Designing a minibinder against a Fur family transcriptional regulator

A phenylalanine flanked by histidines marks our site, in a loop that links a helix to a strand lined with valines and glutamates. Our target is a Fur family transcriptional regulator from Beijerinckiaceae, possibly just one domain of it. Every structure and outcome here is computed, and none comes from an experiment.

The target sequence: MISKARDEVHPGKAWVKKVEELCARKSLQFTPLRREVVSILAELGKPVGAYEIMDHLAKLKGRTIAPPTVYRTLDFLVENGFVVKIESRQAYIACDDPGHDHHGILLICSGCGRSTEIDNVEVDKILIETASASHFHLQRQVVEVEGLCQSCSEAAAAQA

Our starting binder, 87 residues long: SSPIVDAVVRIVEFLRREFRPAFDEPRVEAKGNRIIVELERPDSGKGADSARLYIELVRADSDEEDSEENRELEAELEEEIQELLRQ

Predicted starting complex, target first:
């Protein structure tokens, strides 16, 4: 059902550096906390919940970070297109094309948890037309579809 | 019905067509500037297949998210979308 998981390679240090460069170009503050959260997401390379991020931060910093501060950091990263939030799992993952606002349909594997994002022009068009007609501005949309990726589907079939 | 309701219904029908989830009763929540629609398949034995639509909208002519007017809009949107998707 889900044909391919998002980027099978961990984003790594190159991705963190790209986010830093984009922040500089956009005159966005890349604070130490923002860098630390970005680094954690790049290192894990799969969807991560806020509590797991908080746990990693506590280990890194030797102290607990207040949850609202972590959520504000995550909101900043999502708002600027560096991170994608998976609403159904309350989890966050590094965006493979950071700094762009084309998060249309998120495909999530129920077997391995990998996710990928595909653009969908038709959904975007409907929402843009509707916002213009209704005195609203589209700020964000997420469409999530869950099923088995090809790898997990093949693994399940092989064990039968 | 409002253009927002029409858009949500059109998007749900698009998802039904493209991803072929069979639905029990849809669940709709409208709160603040968010509309959430969940469309779940009955358990197929491999885990749930679902589609969820999250939309965040900000009123073009107002910068107050918690106004009484917004709360009325939330209730109307939630009820109307739920009723249309039940059909």

Each round makes replacements in the running best and compares the result with it. At the outset, the binder has no reliable predicted placement on the target.

Round 1. E18Q and R59G are predicted to stabilize the complex greatly. The binder now finds a pose, with Gly59, in its third strand, lying lightly against target Phe136, His137, Leu138 and Gln139. Gln18, in its first helix, makes no lasting contact. Removing the long arginine may let the backbones approach, though we cannot separate the two replacements. This becomes the running best.

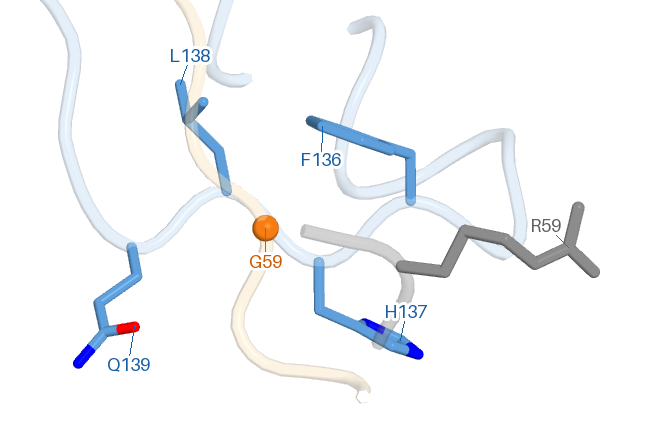
R59G near target Phe136 to Gln139, with the old binder laid onto the new pose, the old side chain gray, the new residue orange and target residues blue. These views use one predicted model apiece and draw its polar contacts as dashes; the text goes by what most predictions agree on, which may be fewer bonds.

Round 2. With E38R and N70A, the prediction is a more stable complex. Arg38, in the second strand, grazes target Ser88, where glutamate had no regular contact; position 70, in the second helix, stays off the interface. Elsewhere, binder Arg52 gains packing against target Glu146, and binder Ala60 against His137. The benefit may therefore be indirect. We keep both.

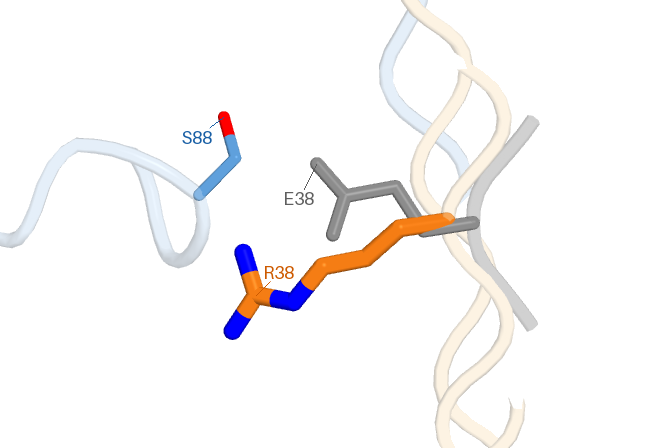
E38R beside target Ser88.

Round 3. Together, L15F, F19Y, A48M and R52T are predicted to destabilize the complex. Phe15 packs more closely than leucine against target Ile105, Val143 and Val145, but Tyr19 loses the phenylalanine's hold on Leu107 and Val145. Perhaps a hydroxyl suits that greasy patch poorly. Thr52 keeps the backbone hydrogen bond to target Glu146 but gives up the packing and salt bridge, and Met48 loses a faint touch on Leu148. We discard the set.

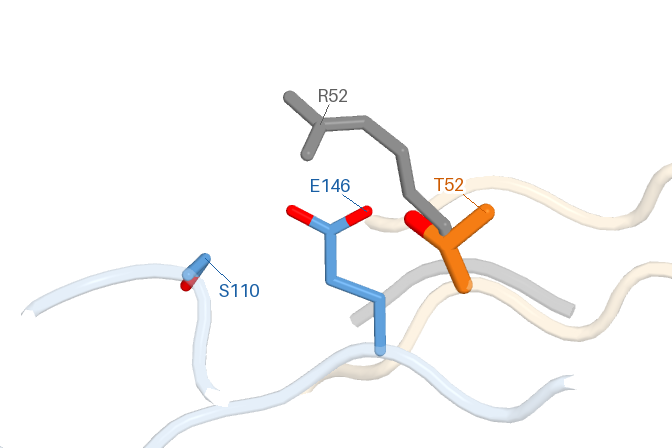
R52T with target Ser110 and Glu146.

Round 4. P21L, R52K, E65L and E76R bring a predicted stabilization. Leu21, in a loop, rests on target Val145, which proline did not engage. Lys52 keeps the backbone bond and packing with Glu146 without the salt bridge, so that charge pair looks dispensable. Positions 65 and 76 make no lasting contact, while binder Asp63 gains contacts with target Phe136 and His137. Extra hydrophobic cover may help, but no single replacement can claim the credit. All four enter the running best.

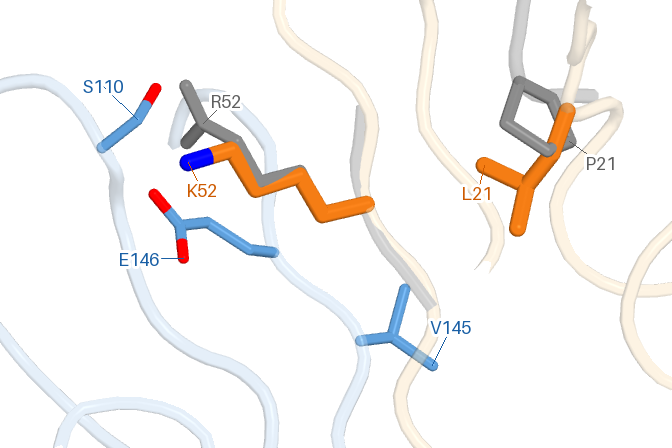
R52K and P21L with target Ser110, Val145 and Glu146.

Round 5. A22F, S50P, D63P and E68A leave predicted stability about the same. Loop residue Pro50 packs against target Leu148, but Pro63 gives up the aspartate's packing on Phe136 and hydrogen bonding to His137. Positions 22 and 68 stay out of contact. Gains and losses may cancel, and we keep none of these.

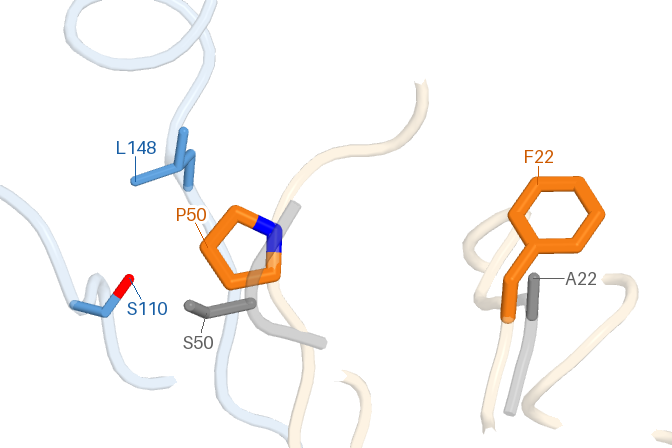
S50P and A22F with target Ser110 and Leu148.

Round 6. L15V, D43E, S62D and Q82A make little predicted difference. Valine at 15 packs against target Val145 where leucine met Val143, suggesting that either hydrophobic side chain can serve. Asp62 loses serine's light touch on target His137, and positions 43 and 82 remain uninvolved. The running best stands.

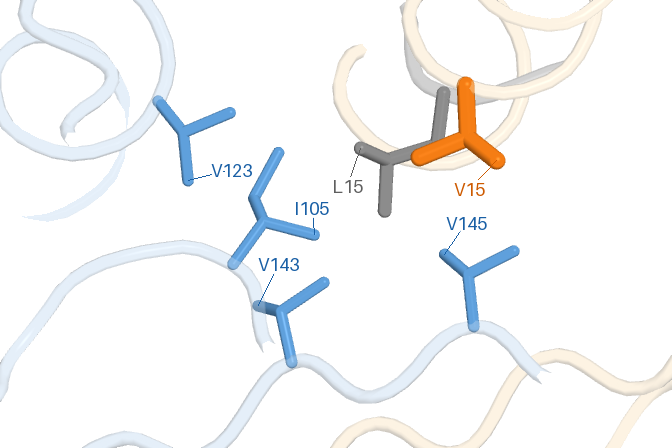
L15V among target Ile105, Val123, Val143 and Val145.

Round 7. A48Y and L53K are predicted to destabilize the complex severely, leaving no reliable pose. Binder Ala48 lay near target Leu148, and Leu53, in the third strand, brushed Val143, Glu144 and Val145. A charge beside those valines could be costly, or could disturb the binder's own fold; the bulky tyrosine may also contribute. Both are dropped.

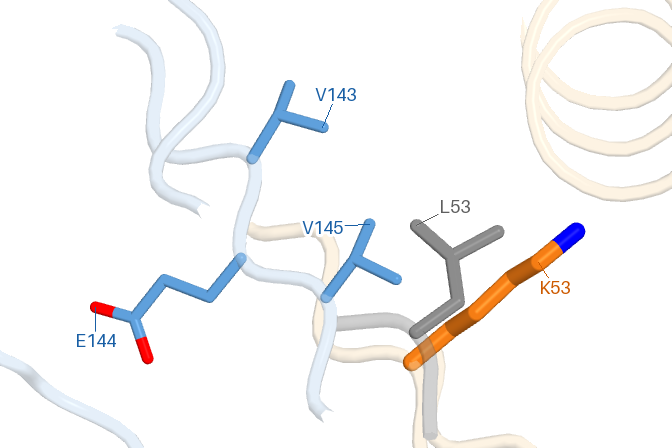
L53K with target Val143, Glu144 and Val145.

Round 8. With D49Q and Q82A, predicted stability hardly moves. Loop residue Gln49 reaches target Leu148, which aspartate did not, while position 82 stays clear of the target. An added contact at this edge seems to buy little, and neither replacement is kept.

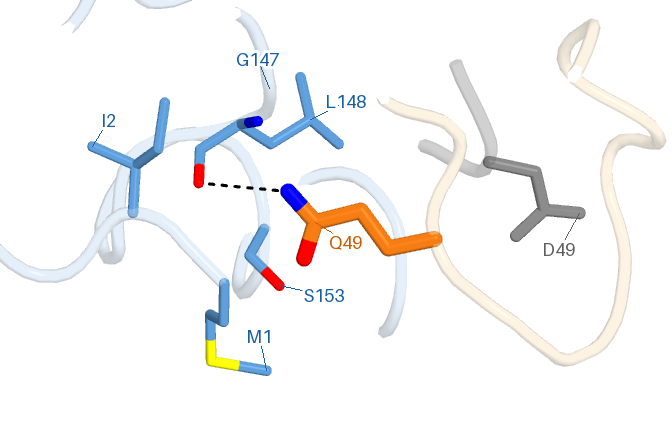
D49Q near target Gly147 and Leu148.

Round 9. R10I and F14N, both in the first helix, are roughly neutral in the prediction. Ile10 still packs against target Ile126 but cannot form arginine's salt bridge with Glu129. Asn14 trades packing on Glu122 and Val123 for hydrogen bonds to Asn120 and Glu122, and binder Gln18 also bonds to Asn120. Polar contacts may make up for the lost packing. We stay with the running best.

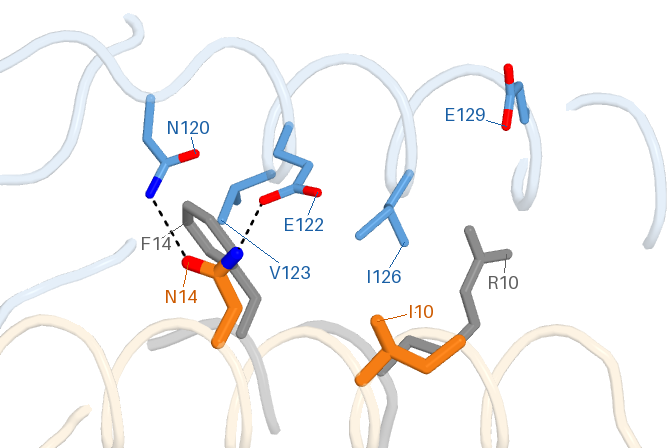
F14N and R10I with target Asn120, Glu122, Val123, Ile126 and Glu129.

Round 10. For R10Q and L53N, the prediction is destabilization. Gln10 keeps the packing on target Ile126 and loses the salt bridge to Glu129, a loss that round 9 tolerated. Asn53 still brushes Glu144 and Val145 but no longer Val143. Suspicion thus falls on position 53, where a polar residue has again displaced leucine. We set both aside.

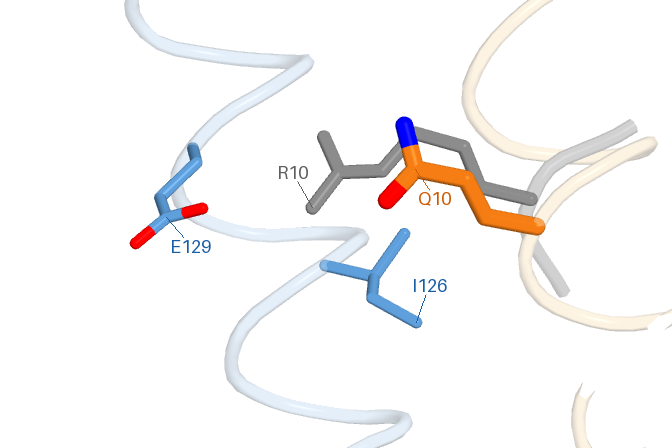
R10Q with target Ile126 and Glu129.

Round 11. I35V and A60G have no clear predicted effect. Position 35, in the second strand, is off the interface either way. Gly60 loses alanine's packing against target His137 and Gln139 but keeps the backbone bond to His137, which may matter more than the methyl group. Neither is carried forward.

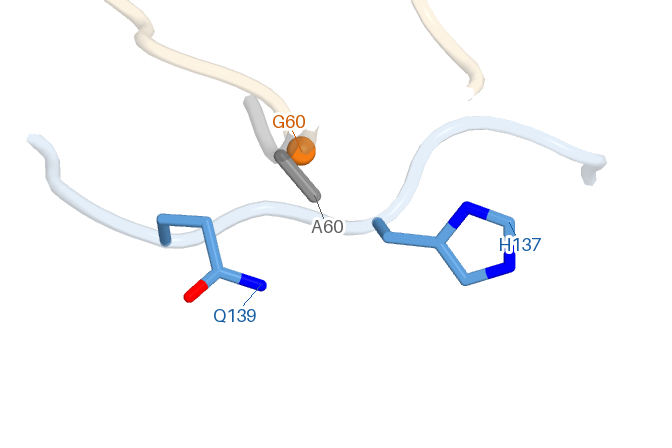
A60G with target His137 and Gln139.

Round 12. I4F, G47L, L53R and G59L bring a large predicted destabilization, and the pose becomes unreliable. Binder Ile4 had packed against target Phe136, and Gly47 had skimmed Leu148. Arg53 again puts a charge by the target's valines, while Leu59 restores bulk beside Phe136 to Gln139. Those two echo earlier designs that lacked a pose, though any of the four could contribute. All are discarded.

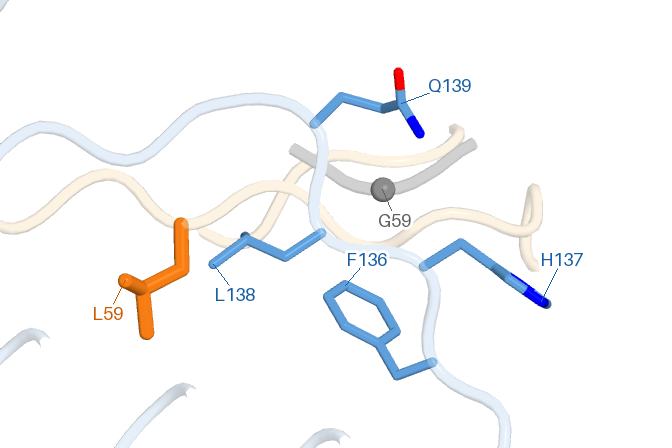
G59L near target Phe136 to Gln139, with the variant laid onto the earlier design's pose.

Round 13. Combining D49Q and A60G leaves the complex about as stable in the prediction. As before, Gln49 gains target Leu148, while Gly60 sheds its packing and retains the backbone bond to His137. Both loop positions appear tolerant, and the running best is unchanged.

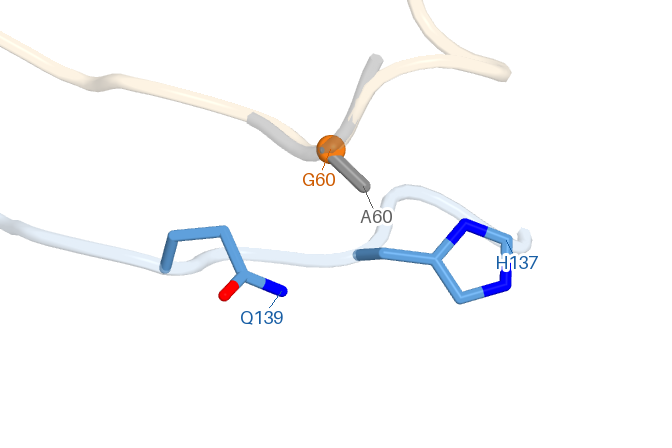
A60G beside target His137 and Gln139.

Round 14. Q82A and E83A are predicted neither to stabilize nor to destabilize the complex appreciably. These second-helix positions have no lasting target contact before or after. Small shifts around binder Phe14, Leu15 and Phe19 have no obvious local cause. We keep neither.

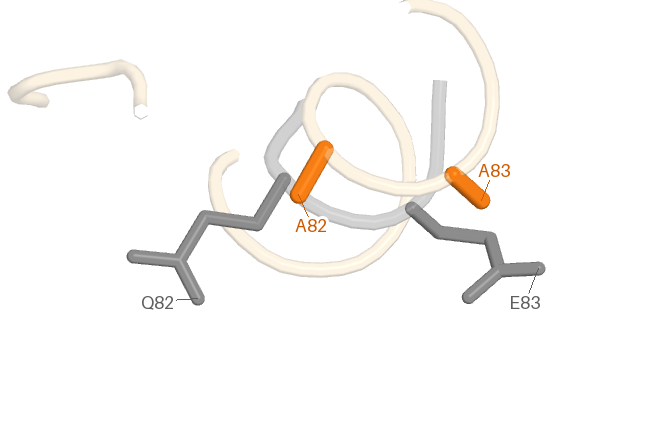
Q82A and E83A, with no target residue close enough to draw.

Round 15. A51L, Y54I, I55V and E56I are predicted to destabilize the complex sharply. Along the third strand, Ile54 keeps tyrosine's packing on target Ser88 but loses that on Glu87, Val142 and Glu144. Ile56 packs against Glu87 but loses glutamate's salt bridge to Arg140 and packing on Val142. Leu51 and Val55 touch only lightly, and binder Leu57 comes away from target Leu127. The backbone bonds at 54 and 56 survive, so strand pairing alone seems insufficient. We drop the set.

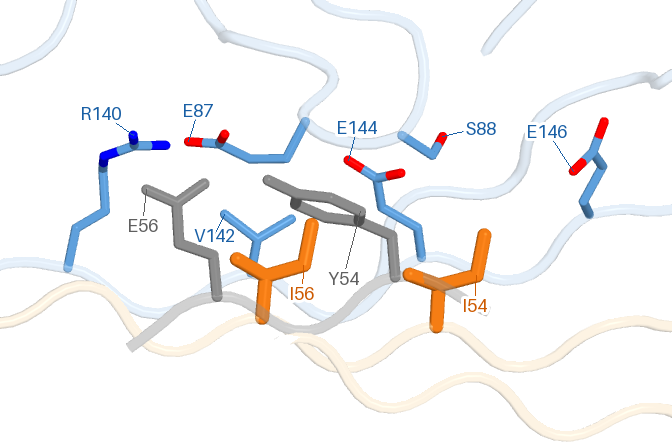
Y54I and E56I with target Glu87, Ser88, Arg140, Val142 and Glu144.

Round 16. With F14K, R38E, Y54F and L57S, predicted stability falls steeply and no dependable pose remains. Binder Leu57 had nestled against target Leu127, Leu138 and Gln141, a largely hydrophobic spot that small, polar serine would probably fill poorly. Lys14 replaces the ring that lay on Glu122 and Val123, Phe54 lacks tyrosine's hydroxyl, and Glu38 reverses a charge near Ser88. We cannot apportion the blame, and none is kept.

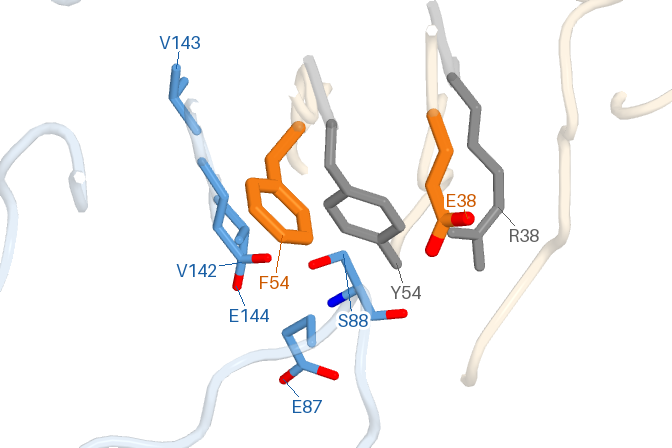
Y54F and R38E near target Glu87, Ser88 and Val142 to Glu144, with the variant laid onto the earlier design's pose.

Round 17. R38E, S50P, E56Q and D63Q leave predicted stability essentially level. Gln56 loses both the salt bridge to target Arg140 and the like-charge approach to Glu87, while keeping its backbone bond and packing with Val142. Gln63 packs against Phe136 and His137 and bonds to the backbone of His135 and His137. Glu38 loses the touch on Ser88, and Pro50 only skims Glu146 and Gly147. The original charges at 38, 56 and 63 thus look optional. The running best stays.

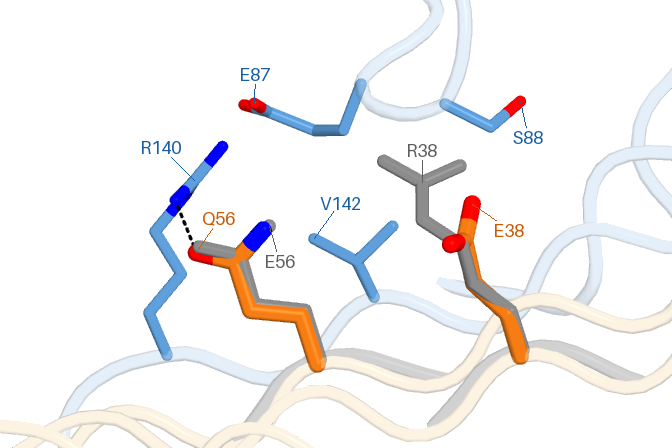
E56Q and R38E with target Glu87, Ser88, Arg140 and Val142.

The best design overall comes from round 4 and carries E18Q, P21L, E38R, R52K, R59G, E65L, N70A and E76R. Its modelled interface is confident, and its complex is predicted to be far more stable than the starting one.

Its sequence: SSPIVDAVVRIVEFLRRQFRLAFDEPRVEAKGNRIIVRLERPDSGKGADSAKLYIELVGADSDELDSEEARELEARLEEEIQELLRQ

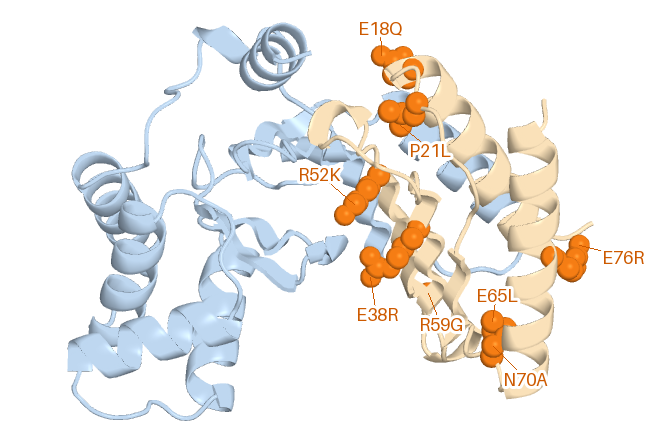
The final complex, with the target pale blue, the binder pale orange and side chains that differ from the start as orange spheres.

So what does this target want? The predictions favor a binder strand that pairs with its own, through backbone bonds from binder positions 52, 54, 56, 58 and 60 to the stretch between target His137 and Glu146. Along it, they favor a long side chain at 52, tyrosine at 54, glutamate or glutamine at 56, leucine at 53 and 57, and glycine at 59.

They also favor hydrophobic cover from the binder's first helix: Ile4 on target Phe136, Ile11 on Val123, Ile126 and Leu127, leucine or valine at 15 by Val143 and Val145, and Phe19 on Leu107, Ile118 and Val145. Individual salt bridges, contacts with target Leu148 and the end of the binder's second helix seem to matter little. Although each was tried only alongside other replacements, the predictions argue against polar residues at 53 or 57, bulk at 59, tyrosine at 19 and loss of the ring at 54.